The target is a spermine/spermidine acetyltransferase from Erysipelotrichales, with the sequence: MLKYRRIYELDDELYDFHLRQKQYYLLEGTVPTKEYIIEQMDNPEGFDEKDHYIKKIYYNEKMVALIDYQIGYRFSMKHDNSCLWIGLFLVDESWQRKGIGKEIMEFMIDEYKETCSTVQLACIKENLKGLCFWEKLGFKEIDVKRCGNLEVRVLEKGI

The starting design is a 71-residue minibinder: MINLVAYRFRLIERMKRLIEESGGNAKEVARAITEEEYLDLLDIRADPPERYTEEERRIVRFAIAAYERYR

Here is the predicted structure of the unmutated complex.
Amino acid sequence: MLKYRRIYELDDELYDFHLRQKQYYLLEGTVPTKEYIIEQMDNPEGFDEKDHYIKKIYYNEKMVALIDYQIGYRFSMKHDNSCLWIGLFLVDESWQRKGIGKEIMEFMIDEYKETCSTVQLACIKENLKGLCFWEKLGFKEIDVKRCGNLEVRVLEKGI
Amino acid sequence: MINLVAYRFRLIERMKRLIEESGGNAKEVARAITEEEYLDLLDIRADPPERYTEEERRIVRFAIAAYERYR
Repeated sequence: MLKYRRIYELDDELYDFHLRQKQYYLLEGTVPTKEYIIEQMDNPEGFDEKDHYIKKIYYNEKMVALIDYQIGYRFSMKHDNSCLWIGLFLVDESWQRKGIGKEIMEFMIDEYKETCSTVQLACIKENLKGLCFWEKLGFKEIDVKRCGNLEVRVLEKGI
Repeated sequence: MINLVAYRFRLIERMKRLIEESGGNAKEVARAITEEEYLDLLDIRADPPERYTEEERRIVRFAIAAYERYR
């Protein structure tokens, strides 16, 4: 049974979790320093912490995943007042391909289907495993965009 | 995966800081903007205008104009 814990700040467990996600950070082209992680956890100016959720996800007392998401029309790649934007979703490399990512996304959709109409995210073009994962869950590409040096595919699922 | 939307708002925040710290000097602002940032600002300008405040839109327009004039 997966357990979800909302957090607001970086701790040693979360830092160590990020360090273990080596393939992801190679794709992103970034070193996950504490400063980088803290920056990614902060809200952009003019946004409220109450609309931004960062959750550690546990299986048998082990942190197996992290999800970082925001709700609101300013946090979507469409003009949509009921979009849930996933900023980051990582399943620990040693726990991948065991259905954990699917279980988490099914829980998220069930939790928010009464208040959100869509889920959106941006997946790095070279992240073929991630793209396959999202496609199997019924996400469809709605755009291709730049993010610095990266090309990203913007994906959406109706819920 | 990467938080594209948060990246865009942080880029606007960075442009705001550059403008404020330079006292509105377009040449100084342009010098600090990378080509990648400029291209991302163009994408932001093409977004639905309702996503951004008037101030955010002014910041983006200033940064783009500065880059195009001096770079």

The site includes a largely hydrophobic pocket around target W85, L88, F89 and W134, which receives the binder's N-terminus. Binder helix 1 runs past target F75 and P44, while helix 3 lies against the target's K145 to G148 segment. All structures and changes in binding here come from computation, not measurement. Each trial alters the best design so far, called the parent, and is compared with it.

Trial 1 makes Y7P in helix 1, where the tyrosine rests against target C147. The variant ranks far worse and cannot be placed reliably on the target. Proline lacks the amide hydrogen needed for helical hydrogen bonding, so it probably distorts the helix as well as removing the ring.

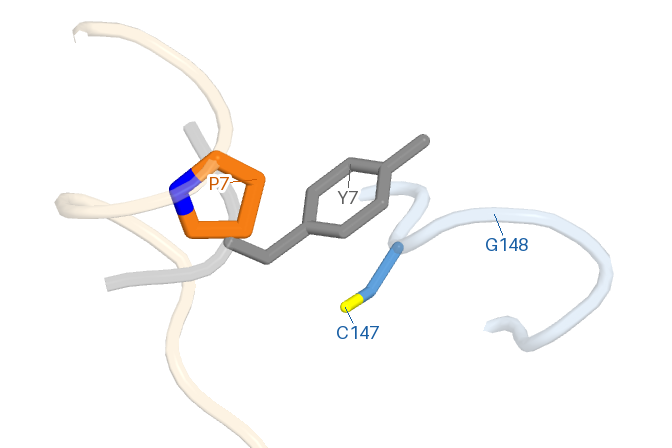
Y7P near target C147 and G148, with the old side chain gray, the new one orange and target residues blue. In every panel, a dashed line is a polar contact in that particular model; some don't hold up in repeat predictions, and the text doesn't count them.

Trial 2 makes L39E in helix 3, where the leucine lies against target R146. Predicted affinity decreases. The glutamate forms a salt bridge with that arginine, but binder D40 loses its hydrogen bond to the target G148 backbone. The new charge pair may not repay the loss of that bond and of the leucine's nonpolar contact.

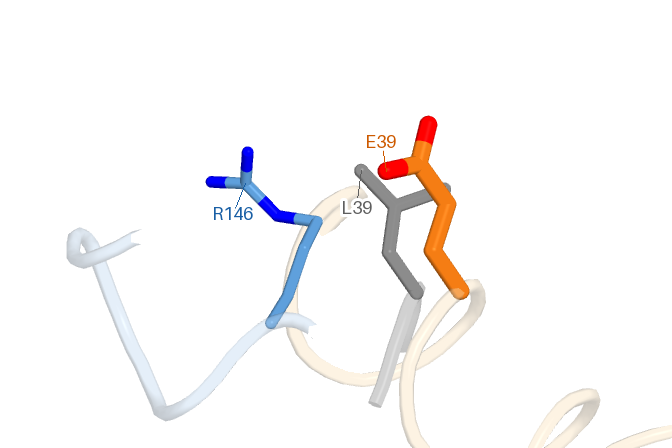
L39E beside target R146.

Trial 3 combines A6E and D43Q. Binder A6 touches target F75, while D43 only grazes target K145 and R146. The pair underperforms severely in silico, leaving no dependable model of the complex. A carboxylate forced against an aromatic ring is a plausible cause, though neither change is tested alone.

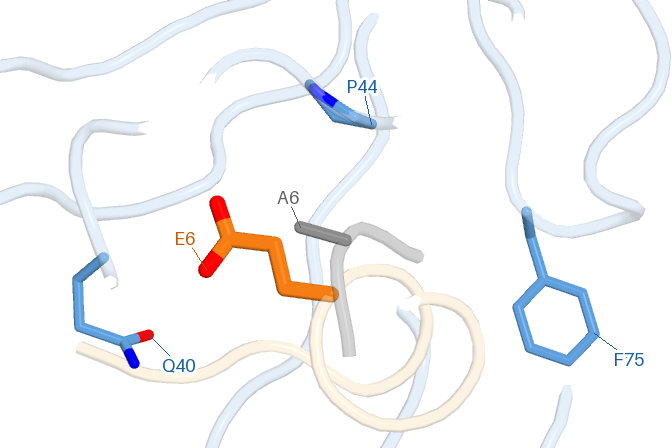
A6E among target Q40, P44 and F75.

Trial 4 makes M1E, I2N, L4E and E13L. Binder M1 sits against target L88, F89 and W134, I2 against target I124 and V152, L4 against target M77 and W85, and E13 against target P44 and E45. The variant ranks far worse, and its placement is uncertain. Putting polar groups in place of the N-terminal hydrophobic side chains likely removes an anchor.

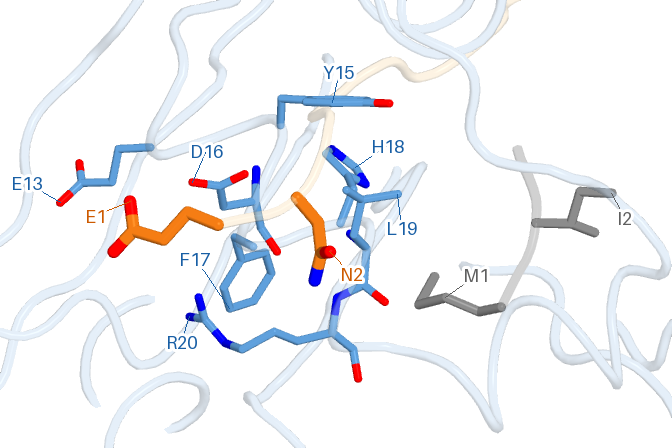
M1E and I2N, with the variant laid onto the parent's pose and target residues including F17, H18 and L19 drawn.

Trial 5 makes L4A, Y7F, E13D and R51K. Binder L4 and Y7 both touch target C147, E13 hydrogen-bonds to the target E45 backbone, and R51 bonds to target R74 and S76. Predicted affinity decreases sharply, and no trustworthy binding mode emerges. Shortening the well-surrounded leucine may leave a cavity, but the more conservative changes could also contribute.

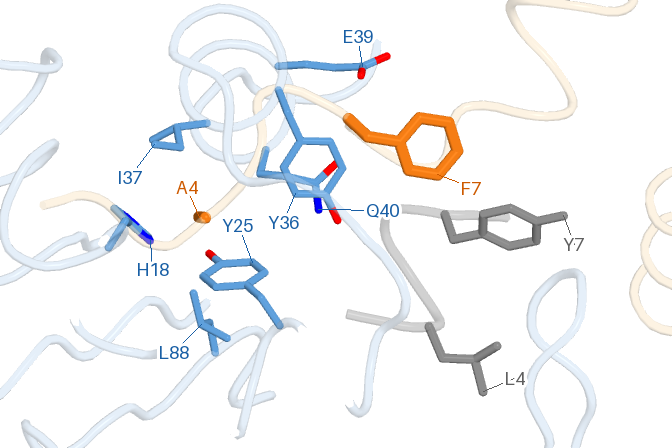
L4A and Y7F, with the variant laid onto the parent's pose and target residues including Y25, Y36 and Q40 drawn.

Trial 6 makes D40N. The aspartate forms a salt bridge with target R146 and a hydrogen bond to the target G148 backbone. This variant ranks better and becomes the parent. Asparagine keeps the hydrogen bond and rests against both residues. A neutral amide is cheaper to strip of water than a carboxylate, which may outweigh the lost salt bridge.

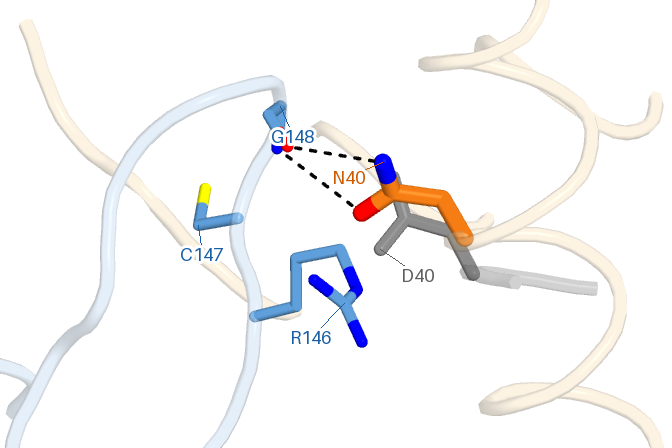
D40N beside target R146, C147 and G148.

Trial 7 makes I2V, shortening a side chain that touches target E28, I124 and C147. Predicted affinity is essentially unchanged, so the parent stays. Valine reaches the same partners, suggesting that isoleucine's extra carbon adds little here.

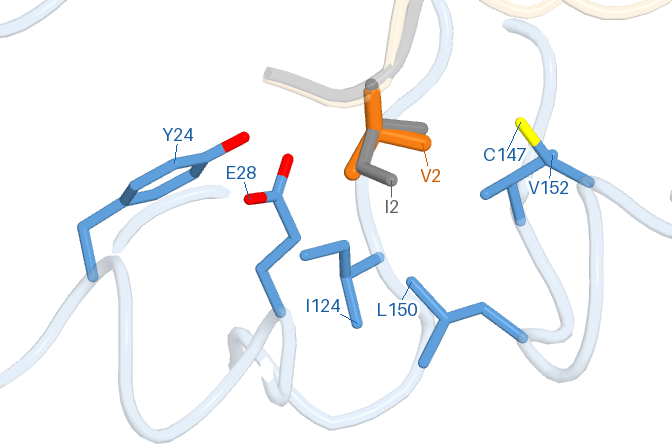
I2V among target E28, I124, C147 and their neighbors.

Trial 8 pairs E13N with N40F. Binder E13 bonds to the backbone of target E45, and binder N40 to that of target G148. The variant ranks far worse. The new N13 has no stable partner, and F40 leans on target R146 and C147 without the hydrogen bond. Binder L39 also loses contact with target R146, so the ring may disturb the fit of helix 3, although its effect is not isolated.

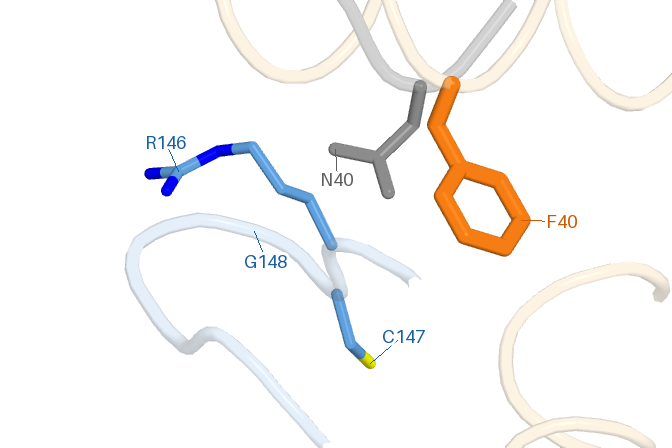
N40F beside target R146, C147 and G148.

Trial 9 makes V5A and A6M in helix 1. Binder V5 contacts target F75 and W85, while A6 in this parent just brushes target P44. The pair outperforms the parent in silico, and both changes are carried forward. Alanine keeps the valine's partners, and methionine extends to target P44, Q70 and F75. The flexible chain plausibly fills unused space, but either change could supply the gain.

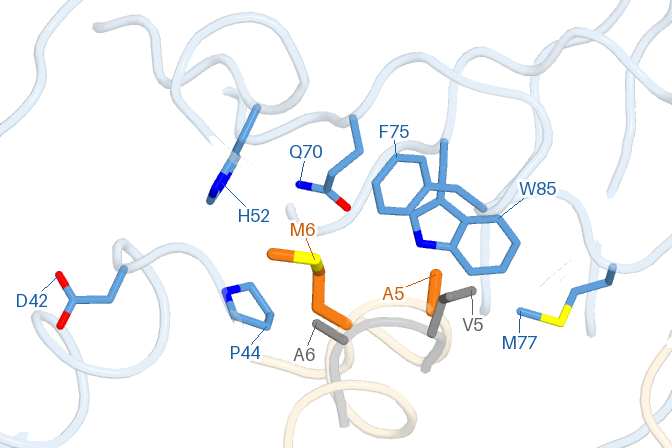
V5A and A6M near target P44, Q70, F75 and W85.

Trial 10 makes M1S. In the current parent, the methionine lies against target Q40, D68, G87 and L88, and its backbone bonds to target E28 and Y36. Predicted affinity decreases steeply. Serine makes only glancing contact with target Y36, and the binder adopts a different pose. A substantial hydrophobic side chain seems necessary to seat the N-terminus.

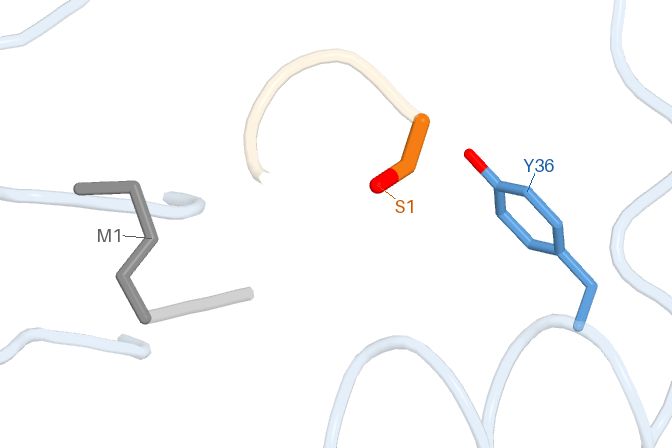
M1S near target Y36, with the parent laid onto the new pose.

Trial 11 makes I2V, E13A, P48S and E50S. Binder I2 touches target I124 and C147, and E13 bonds to the target E45 backbone while sitting near its like charge. In a binder loop, P48 contacts target K78 and H79, and E50 bonds to the latter. The variant ranks better, and all four changes enter the parent.

Binder V2 now shares a backbone hydrogen bond with target A122, A13 has no lasting contact, and S50 bonds to target D80, which S48 skims. Since I2V alone made little difference earlier, relief of charge repulsion or a better loop fit is the likelier explanation.

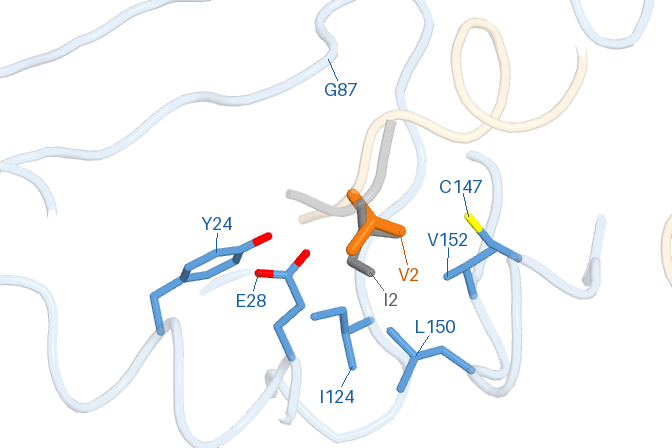
I2V with target Y24, E28, I124 and C147 nearby.

Trial 12 makes L4E, A5L, M6N and Y52S. Binder L4, A5 and M6 together cover target F75, M77, W85 and their neighbors, while Y52 hardly reaches target R74. In silico, the variant underperforms by a wide margin. Binder E4 loses target M77 and W85, and N6 retains only target P44, though L5 adds target Y73. Polar side chains probably suit this hydrophobic surface poorly.

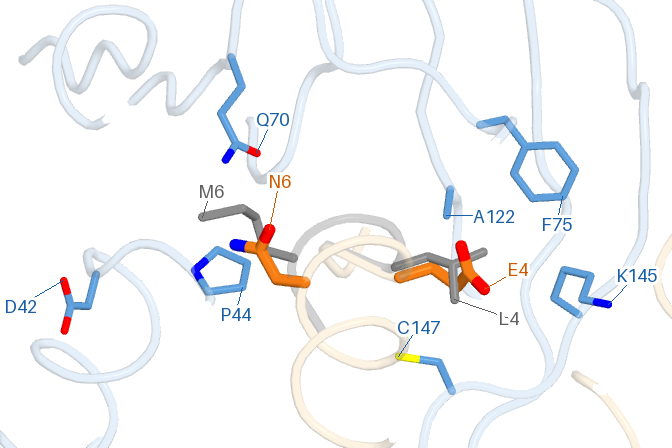
L4E and M6N near target P44, F75, A122 and C147.

Trial 13 makes E36D in helix 3, where the glutamate touches target G148 and N149. The ranking is about level, and the parent is retained. Aspartate keeps those contacts, so side-chain length appears to matter little here.

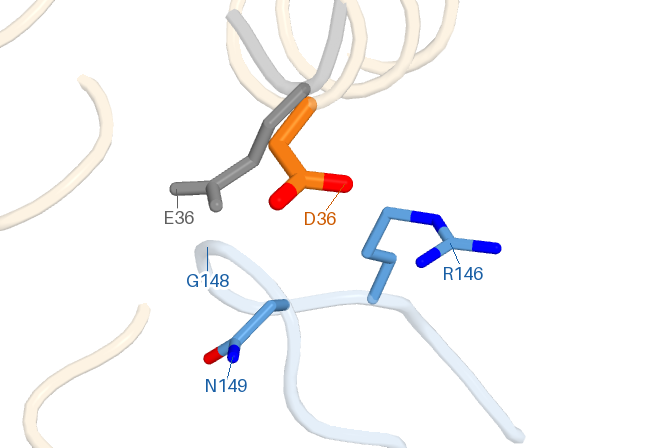
E36D beside target R146, G148 and N149.

Trial 14 makes N3D, A5I, K16R and S48K. Binder N3 hydrogen-bonds to target Q70, W85 and G87, and A5 touches target F75 and W85. Binder K16 pairs with target E45, and S48 grazes target D80. Predicted affinity decreases. The new I5 and R16 keep their partners and K48 stays peripheral, but D3 loses its backbone bond to target G87 and brings negative charge near target D68. That repulsion is a likely contributor, perhaps with crowding from the isoleucine.

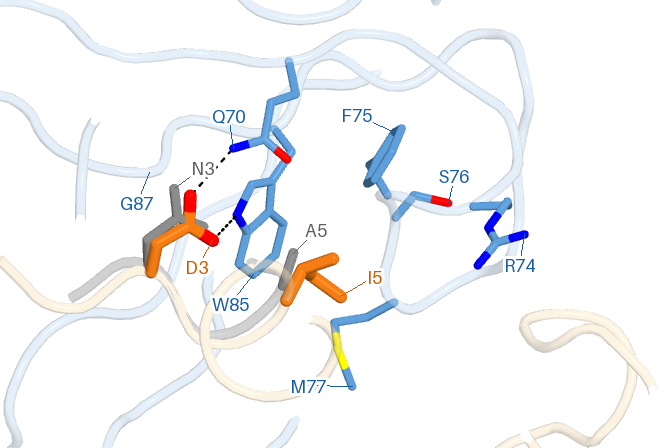
N3D and A5I near target Q70, F75, W85 and G87.

Trial 15 makes F9E, E36D, L39Q and E56Y. Binder F9 nestles among target P44, F47, R74 and F75. Binder E36 touches target G148 and N149, L39 meets target R146, and E56 forms a salt bridge with target R74. The variant ranks far worse. The pose shifts, E9 loses the aromatic partners, Q39 disengages and Y56 meets target E45 instead. E36D was tolerated alone, so the other changes probably account for the loss.

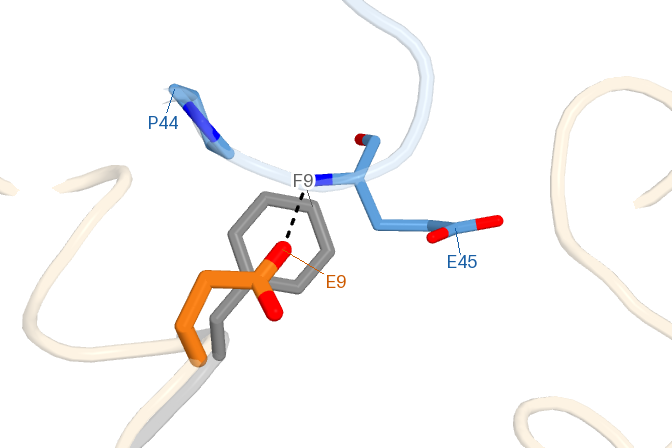
F9E near target P44 and E45, with the parent laid onto the new pose.

Trial 16 makes M1W, R8E, L39R and N40D. Binder M1 occupies the pocket by target F89, L121 and W134, R8 touches target M77, and L39 and N40 lie against target R146. There is a large decrease in predicted affinity. Tryptophan settles elsewhere, by target H18, Y36 and M41, and binder V2 and N3 lose their backbone bonds to the target. Binder R39 faces the like charge of target R146, while E8 and D40 make scant contact. Excess bulk, repulsion and the reversal of D40N may all contribute.

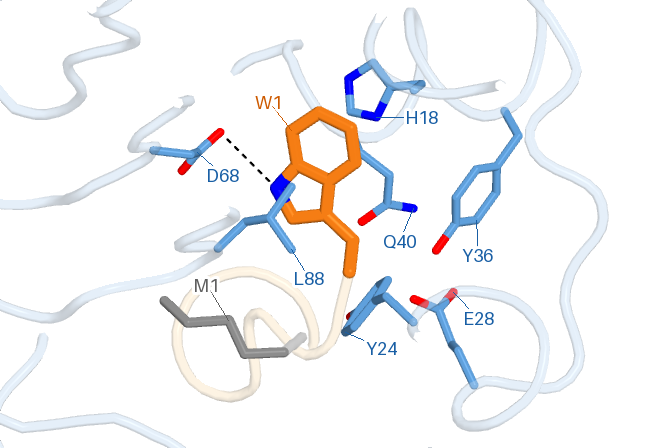
M1W near target H18, Y36, D68 and L88, with the parent laid onto the new pose.

Trial 17 makes M1I, V2I, E36D and Y52V. Binder M1 fills its hydrophobic pocket, V2 touches target I124, E36 meets target G148 and N149, and Y52 brushes target R74. The variant underperforms in silico. Binder I1 keeps the pocket contacts and adds target A122 and C123, while D36 loses target G148. The contacts do not clearly explain the result.

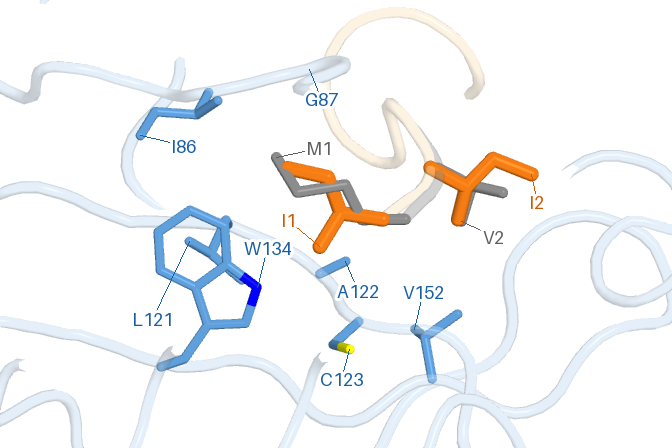
M1I and V2I near target L121, A122, C123 and W134.

The best design is the one from trial 11, which ranks far better than the start. It carries I2V, V5A, A6M, E13A, D40N, P48S and E50S: MVNLAMYRFRLIARMKRLIEESGGNAKEVARAITEEEYLNLLDIRADSPSRYTEEERRIVRFAIAAYERYR

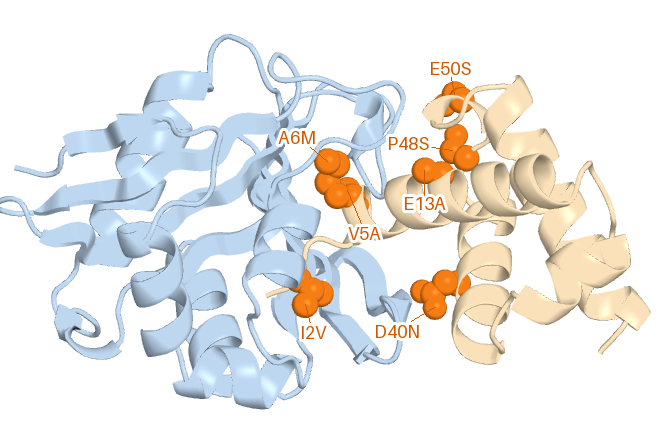
The final complex, with the target pale blue, the binder pale orange and side chains that differ from the start as orange spheres.

The predictions favor a binder anchored by its N-terminus and helix 1. Position 1 does best with methionine in the pocket around target F89 and W134, and position 2 accepts valine or isoleucine. Evidence from combined changes points to a neutral hydrogen-bonding amide at 3, leucine at 4, alanine at 5 with methionine at 6, and an aromatic ring at 9. Alanine at 13 avoids a like charge beside target E45. On helix 3, the predictions favor leucine at 39 against target R146 and asparagine at 40 bonded to the target G148 backbone, while position 36 takes either acidic residue.

They disfavor proline at position 7, a small polar residue at 1, and variants that put charge into the hydrophobic contacts at 1, 4, 6 or 9. Salt bridges are no sure gain: at both 39 and 40, the neutral leucine or asparagine ranks better than an acid paired with target R146.